# Nanobody variants against QueD

The target is archaeal 6-carboxytetrahydropterin synthase QueD.

Target sequence: MRLCREFYFDSSHFLPNYKGKCETMHGHTYKLEIVVEGEIGNDGMVMDFHKIGDVVEKEVIDKIDHKILNDIIENPTAENIIVWVRGMLDGKLPLYSIKLWEGKGKWAELVCR

Starting nanobody, numbered sequentially along its chain: QVQLQESGGGLVQPGGSLRLSCAASGFTGSIVVMSWVRQAPGEGREWVSRIFVGSGNTYYADSVKGRFTIARDNVKNTLYLLMDSLKSDDTAVYYCARLDFDYALGEQDRYWGQGTQVTVSS

In silico complex, binder last:
Amino acid sequence: MRLCREFYFDSSHFLPNYKGKCETMHGHTYKLEIVVEGEIGNDGMVMDFHKIGDVVEKEVIDKIDHKILNDIIENPTAENIIVWVRGMLDGKLPLYSIKLWEGKGKWAELVCR
Amino acid sequence: QVQLQESGGGLVQPGGSLRLSCAASGFTGSIVVMSWVRQAPGEGREWVSRIFVGSGNTYYADSVKGRFTIARDNVKNTLYLLMDSLKSDDTAVYYCARLDFDYALGEQDRYWGQGTQVTVSS
Repeated sequence: MRLCREFYFDSSHFLPNYKGKCETMHGHTYKLEIVVEGEIGNDGMVMDFHKIGDVVEKEVIDKIDHKILNDIIENPTAENIIVWVRGMLDGKLPLYSIKLWEGKGKWAELVCR
Repeated sequence: QVQLQESGGGLVQPGGSLRLSCAASGFTGSIVVMSWVRQAPGEGREWVSRIFVGSGNTYYADSVKGRFTIARDNVKNTLYLLMDSLKSDDTAVYYCARLDFDYALGEQDRYWGQGTQVTVSS
């Protein structure tokens, strides 16, 4: 059984241009989707949704919301933000997948194997 | 062949110190993060600390914050855990873990060492 929680954060970043350092700061409202997987326990739950929320807020959102991502992630593309999230949550949640939107219709996804 | 090999575990009195090492060999992938994870007898695995290789940023579990220090020597390709003010609750097998990501294929690989025993007893 899979459970999903969605989170939003506002962050900015610089990206390198084709031949050099990032020339422009970009700000986004991101949507982060965290999917966990497990068996339904005796209480009828895989995991409490508030527990998933508490872990992701503490380990991810609190560190990046209203931040310049370059201070935290060396090259903060959507792909690298997801890989960083994977690294922060590894061993803390039974992760199935991580999905990140950089606005409507622009998303990346990592299935955690 | 890839290997992670932990060392530096042992028996120590409460309040004592240890330095764990994790030597890596045979890796060709892009490293993202290295971690120390521990498992006490009859318990699940608990992450202890992680270091992101690109940024150098470090993170600690609340139970070890202020007492343990994670560090990496990029030249020797060795991960360390400096443990101070050890308590009986720190008794566990300590594992080194490495998360790699292949950006060309979008694939991730996680590797574990065999573990080193740390025992804190009066």

All structures here are computed models, and the binding outcomes drawn from them are predictions, not measurements.

1. What happens when the binder's CDR3 changes tyrosine 103 to proline and alanine 104 to glutamate? The variant ranks lower, so the start remains the running best. Tyr103 hydrogen-bonds to target Asn80 and Ala104 has no steady partner, whereas the variant cannot be placed reliably. Proline may distort the loop, though the added charge could also matter.

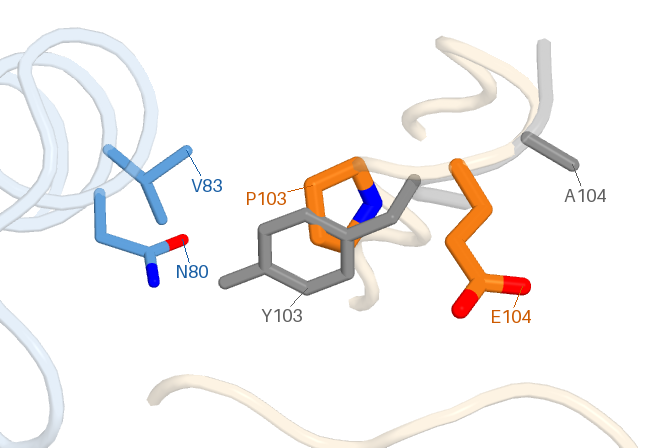
Tyrosine 103 to proline and alanine 104 to glutamate, with old side chains gray, new ones orange, and target Asn80 and Val83 blue. Here and below, any dashes link polar atoms that lie close in one sampled model; the text follows the consensus of the predictions, so the two can differ.

2. How do phenylalanine 101 to isoleucine and glutamine 108 to serine fare in CDR3? They are predicted to strengthen binding, and both carry forward. Ile101 keeps the packing against target Val83 and Leu110. Ser108 retains the hydrogen bond to target Arg86, and its backbone pairs with those of Val111 and Arg113. Binder Gly106 also bonds to Val111, and Leu99 and Glu107 gain packing, although Tyr103 loses its bond to Asn80. Closer backbone pairing may explain the gain.

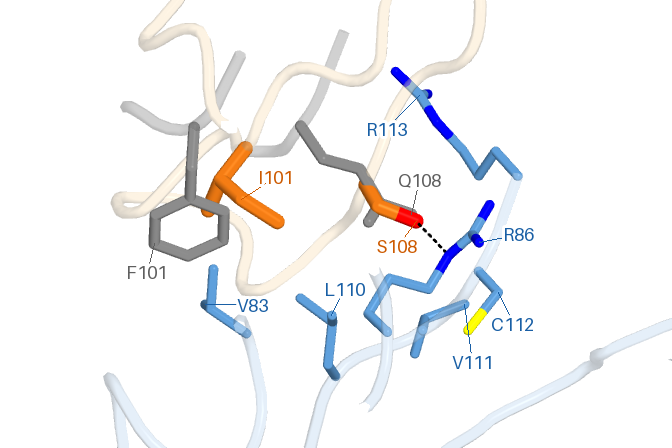
Glutamine 108 to serine and phenylalanine 101 to isoleucine, beside target Val83, Arg86, Leu110 and Val111.

3. What about serine 108 to alanine with arginine 110 to glutamate, both in CDR3? This design ranks far below the running best and has no dependable pose. Alanine lacks the hydroxyl for bonding to target Arg86. Glutamate replaces the salt-bridge partner of target Asp90 with a like charge, which probably repels it.

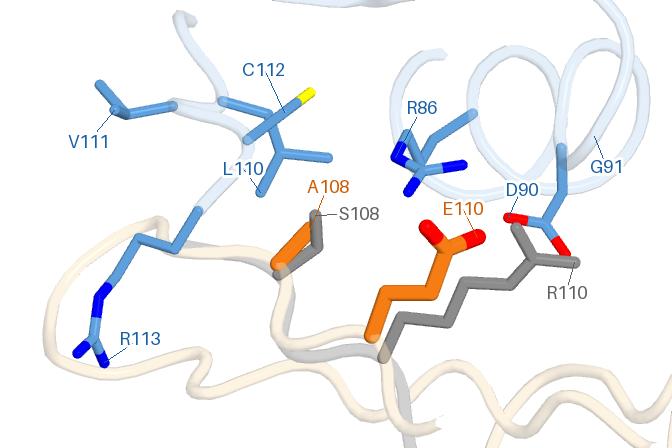
Serine 108 to alanine and arginine 110 to glutamate, near target Arg86, Asp90 and Val111.

4. What comes of serine 35 to lysine in CDR1 and leucine 99 to glycine in CDR3? Binding is predicted to weaken sharply. Ser35 only grazes target Asp90, while Leu99 rests against target Arg86. The variant's placement is uncertain, but glycine presumably gives up that packing, and lysine may be too long to fit.

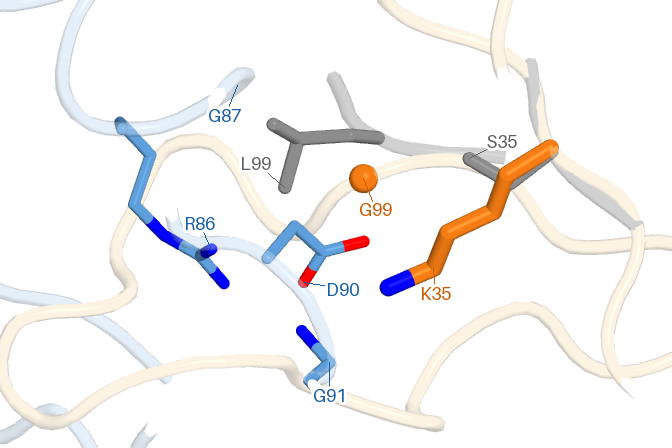
Leucine 99 to glycine and serine 35 to lysine, overlaid on the earlier pose by target Arg86 and Asp90.

5. Where does the design rank with glycine 54 to arginine in CDR2, plus glutamate 107 to tyrosine and serine 108 to glutamine in CDR3? It ranks higher and becomes the running best. Arg54 forms a salt bridge with target Glu74, which glycine hardly reached. Gln108 bonds to target Arg86 and the Val111 backbone. Tyr107 has no steady contact, and CDR3 loses its salt bridges to target Arg113 and some backbone pairing, while Ile101 trades target Leu110 for Arg86. The new charge pair plausibly outweighs the losses, though it is not tested alone.

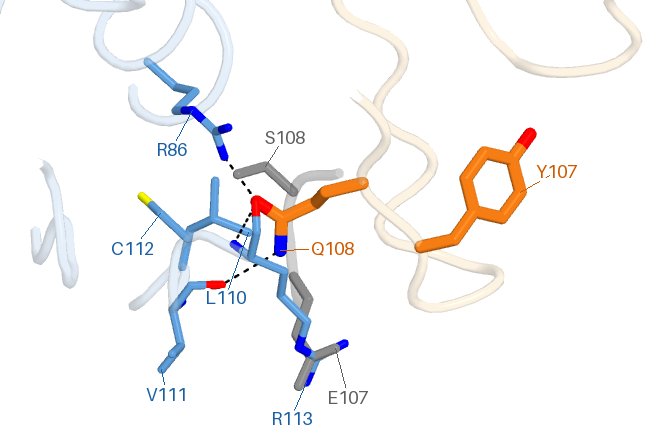
Serine 108 to glutamine and glutamate 107 to tyrosine, with target Arg86, Val111 and Arg113.

6. What is the effect of asparagine 57 to tyrosine in CDR2 and glutamine 108 to methionine in CDR3? The pair is predicted to diminish binding. Tyr57 moves a hydrogen bond from the backbone of target Ile72 to that of Asp71 and leans on both. Met108 lies against target Val83, Arg86 and Leu110 without glutamine's hydrogen bonds, while binder Ile101 loses its hold on Val83 and Arg86. The new packing apparently does not repay these losses.

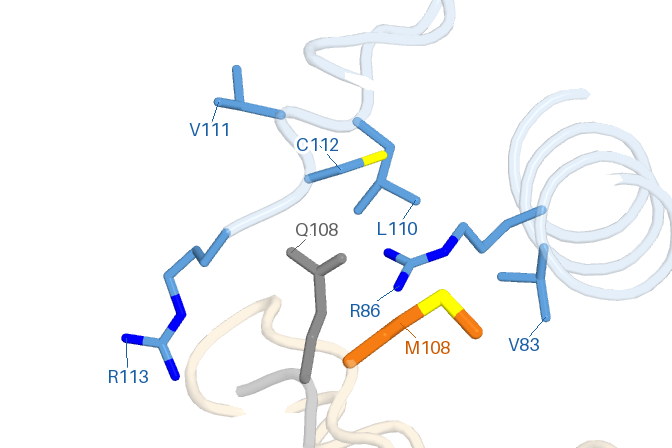
Glutamine 108 to methionine, among target Val83, Arg86, Leu110 and Val111.

7. How does arginine 54 to glycine in CDR2 combine with leucine 99 to methionine and aspartate 109 to tyrosine in CDR3? The result ranks far lower, without a trustworthy pose. Glycine cannot bridge to target Glu74, and methionine may fit against target Arg86 and Asp90 less well than leucine. Binder Asp109 has no steady contact to lose.

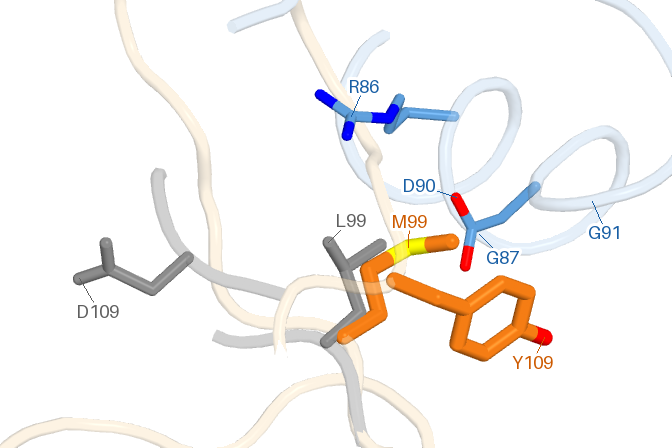
Leucine 99 to methionine and aspartate 109 to tyrosine, overlaid on the earlier pose near target Arg86 and Asp90.

8. What follows from valine 32 to methionine in CDR1 and glutamine 108 to leucine in CDR3? They are predicted to weaken binding greatly, and no clear pose emerges. Val32 sits against target Val83, where a longer side chain may crowd the helix. Leucine also lacks the amide with which Gln108 can bond to the target.

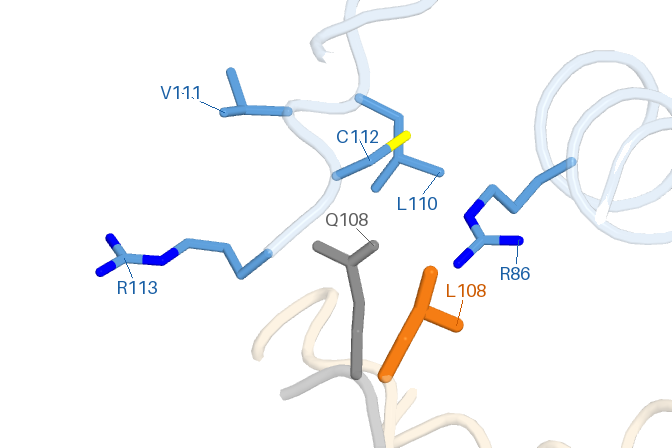
Glutamine 108 to leucine, beside target Arg86, Leu110 and Val111.

9. What about arginine 50 to asparagine in CDR2 with tyrosine 103 to leucine in CDR3? These substitutions are predicted to boost binding, and both join the running best. Asn50 keeps only the hydrogen bond to the target Gly87 backbone, but removes a positive charge close to target Lys92. Leu103 preserves packing on target Glu79 and Val83, without the Asn80 bond that tyrosine makes in the preceding best. Relief of repulsion may be the benefit, though neither substitution is isolated.

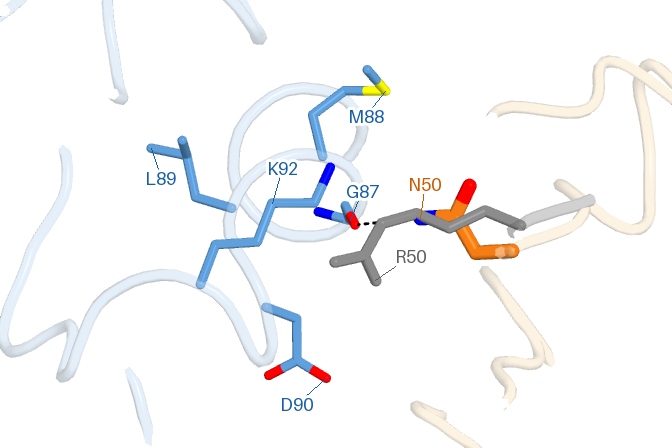
Arginine 50 to asparagine, with target Gly87, Met88, Asp90 and Lys92.

10. How does CDR3 respond to glutamine 108 to alanine and arginine 110 to glutamate? The variant ranks far lower and finds no reliable placement. Alanine forfeits glutamine's side-chain bonding. Binder Arg110 lies near the like-charged target Arg86 but pairs with Asp90, and as in step 3, that salt bridge seems to matter more than the repulsion.

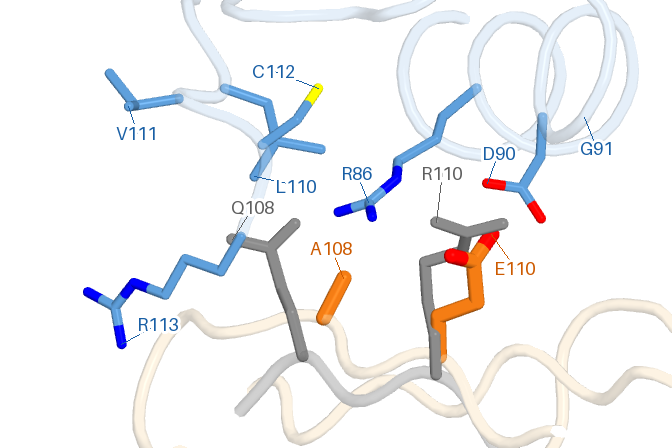
Glutamine 108 to alanine and arginine 110 to glutamate, superimposed on the earlier pose by target Arg86, Asp90 and Val111.

11. What results from arginine 54 to tyrosine and tyrosine 59 to leucine in CDR2, with isoleucine 101 to methionine in CDR3? Binding is predicted to diminish greatly. The original residues bridge to target Glu74, cover Lys63 and Met88, and touch Val83, respectively. With all three disturbed and the pose unresolved, the cause cannot be singled out.

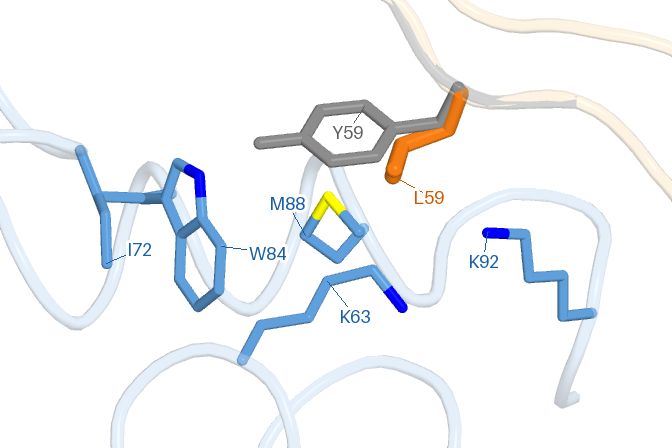
Tyrosine 59 to leucine, overlaid on the earlier pose near target Lys63, Trp84 and Met88.

12. And if tyrosine 59 to leucine comes with valine 32 to tyrosine in CDR1? The design ranks far below the running best, with no convincing pose. A bulky ring may not fit where Val32 meets target Val83, and leucine may cover target Lys63 and Met88 less well than tyrosine's flat face.

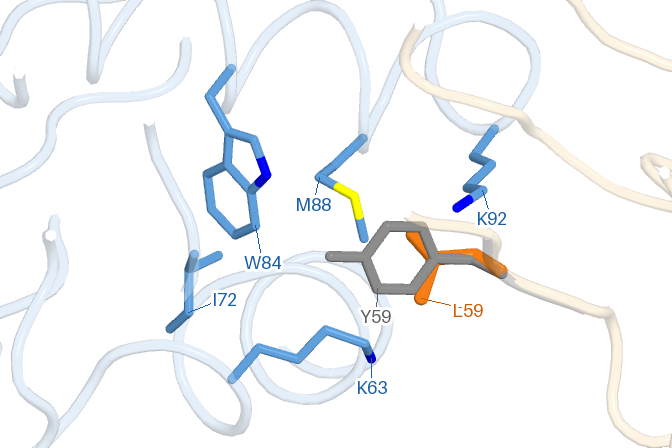
Tyrosine 59 to leucine, set on the earlier pose among target Lys63, Ile72 and Met88.

13. What does tyrosine 59 to leucine do alongside isoleucine 101 to glutamine in CDR3? The combination is predicted to weaken binding markedly, and its placement is unclear. Besides removing the ring from target Lys63 and Met88, it offers a polar amide to target Val83, probably a poor partner for that nonpolar side chain.

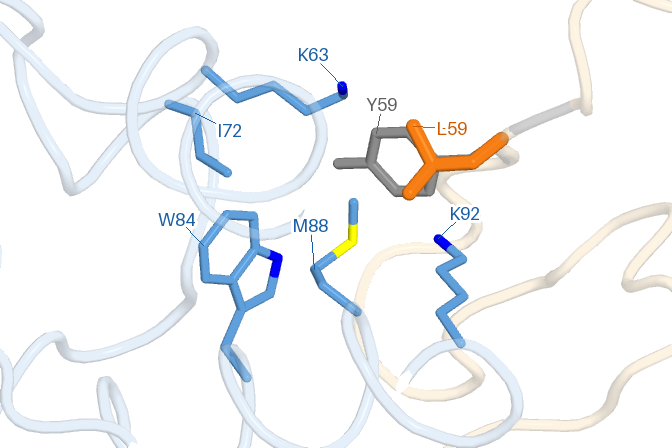
Tyrosine 59 to leucine, superimposed on the earlier pose with target Lys63, Met88 and Lys92.

14. How do tyrosine 59 to methionine in CDR2 and leucine 99 to glutamine in CDR3 compare with the running best? They rank far lower, leaving no firm pose. Flexible methionine may be a poor stand-in for the ring over target Lys63 and Met88. Glutamine could in principle bond to target Arg86 or Asp90, but leucine's compact shape may suit that spot better.

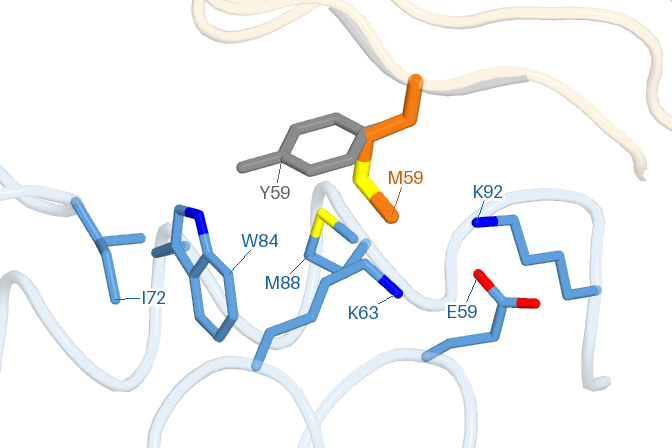
Tyrosine 59 to methionine, overlaid on the earlier pose beside target Lys63, Trp84 and Met88.

15. What happens with tyrosine 59 to phenylalanine in CDR2 and arginine 110 to tyrosine in CDR3? Binding is predicted to weaken steeply, and the complex cannot be modeled with confidence. Phenylalanine keeps the ring, so suspicion falls on losing the salt bridge to target Asp90, although the missing hydroxyl could contribute.

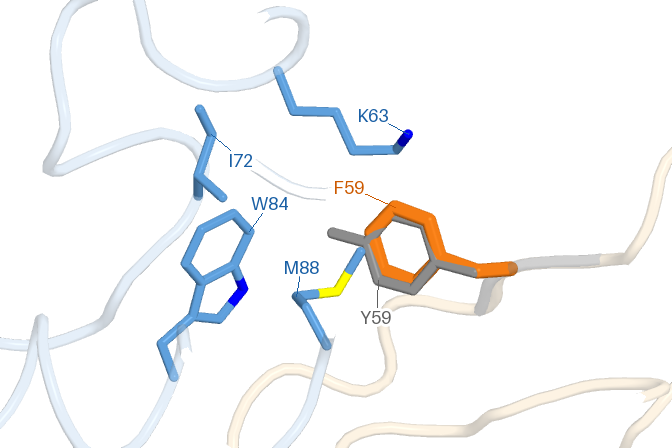
Tyrosine 59 to phenylalanine, set on the earlier pose by target Lys63, Ile72, Trp84 and Met88.

16. Where does arginine 54 to glycine in CDR2 lead when joined by leucine 103 to proline and arginine 110 to glutamate in CDR3? The variant ranks far lower and lacks a credible pose. The partners of target Glu74 and Asp90 both disappear, and proline may bend the loop away from target Glu79 and Val83.

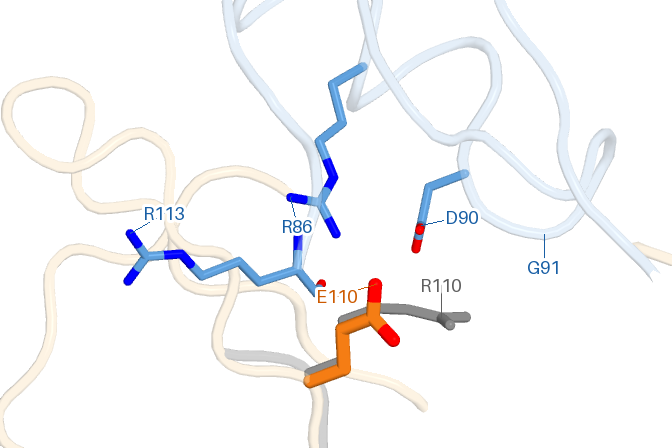
Arginine 110 to glutamate, overlaid on the earlier pose near target Arg86, Asp90 and Arg113.

17. What comes of valine 33 to asparagine in CDR1, with leucine 99 to glutamate and glycine 106 to tryptophan in CDR3? They are predicted to diminish binding severely. The binder moves elsewhere: Asn33 and Glu99 meet target Gly27, and Trp106 lies against a patch including target Tyr8, Lys31 and Trp101. At the original site, glutamate may repel target Asp90, and tryptophan may not fit where glycine brushes target Arg113.

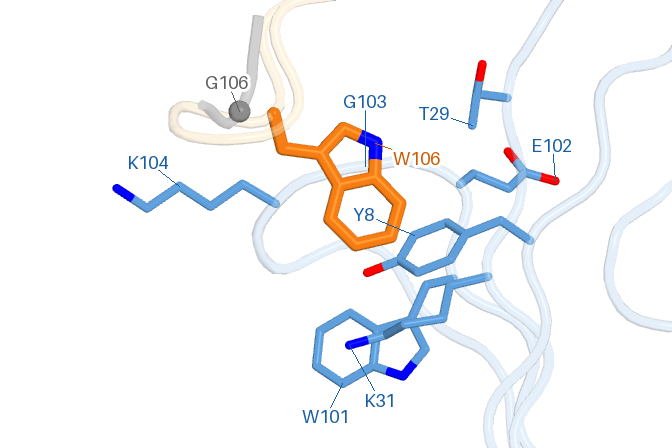
Glycine 106 to tryptophan, with the earlier binder laid onto the variant's pose by target Tyr8, Lys31 and Trp101.

18. How do phenylalanine 52 to isoleucine and arginine 54 to glycine in CDR2 fare with leucine 99 to phenylalanine in CDR3? The design ranks far lower, with no secure placement. Phe52 spreads over target Trp84, Gly87 and Met88, which isoleucine probably covers less fully. Glycine gives up the bridge to target Glu74, and Phe99 may crowd target Arg86 and Asp90.

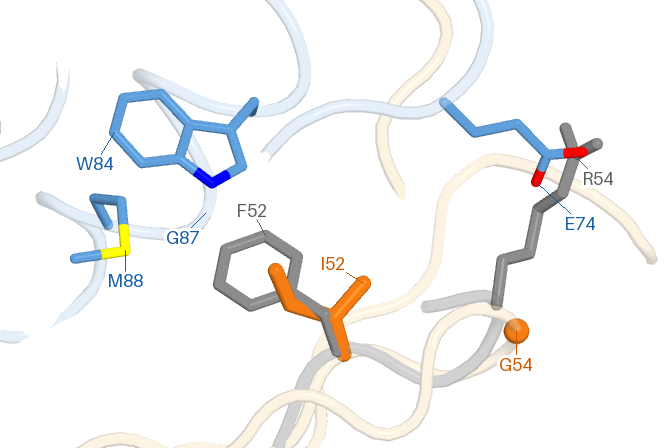
Phenylalanine 52 to isoleucine and arginine 54 to glycine, superimposed on the earlier pose with target Glu74, Trp84, Gly87 and Met88.

The best design overall comes from step 9. It ranks far higher than the start, with a moderately confident predicted interface, and differs from it by Asn50, Arg54, Ile101, Leu103 and Tyr107.

Final sequence: QVQLQESGGGLVQPGGSLRLSCAASGFTGSIVVMSWVRQAPGEGREWVSNIFVRSGNTYYADSVKGRFTIARDNVKNTLYLLMDSLKSDDTAVYYCARLDIDLALGYQDRYWGQGTQVTVSS

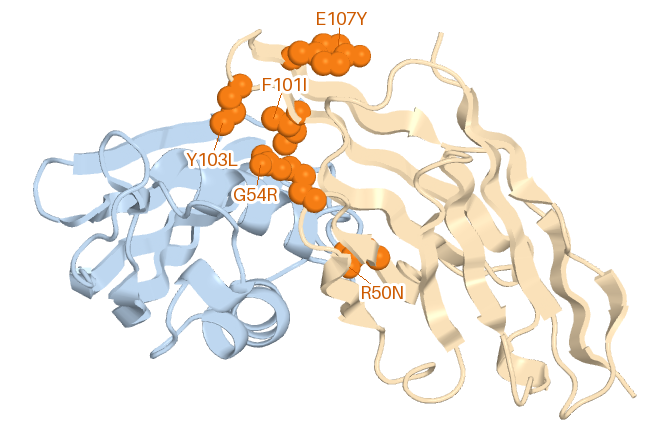
The final complex, with the target pale blue, the binder pale orange and side chains that differ from the start as orange spheres.

What does this target want from a binder? The predictions favor nonpolar coverage of the target helix from Glu79 to Met88. That means compact side chains at binder positions 32, 99, 101 and 103, and aromatic rings at 52 and 59. Around that core they favor complementary charges: binder Arg54 with target Glu74, Arg110 with Asp90, and the unvaried framework Asp62 with Lys58. Hydrogen-bonding residues complete the fit, with Asn50 and Asn57 reaching the target backbone and glutamine or serine at 108 engaging target Arg86.

The predictions disfavor acidic residues facing target Asp90 and a positive charge beside target Lys92. On the binder, they argue against extra bulk at 32, proline at 103, nonpolar side chains at 108, and replacing Tyr59 or Leu99. Because every step combines substitutions, each of these preferences remains an inference.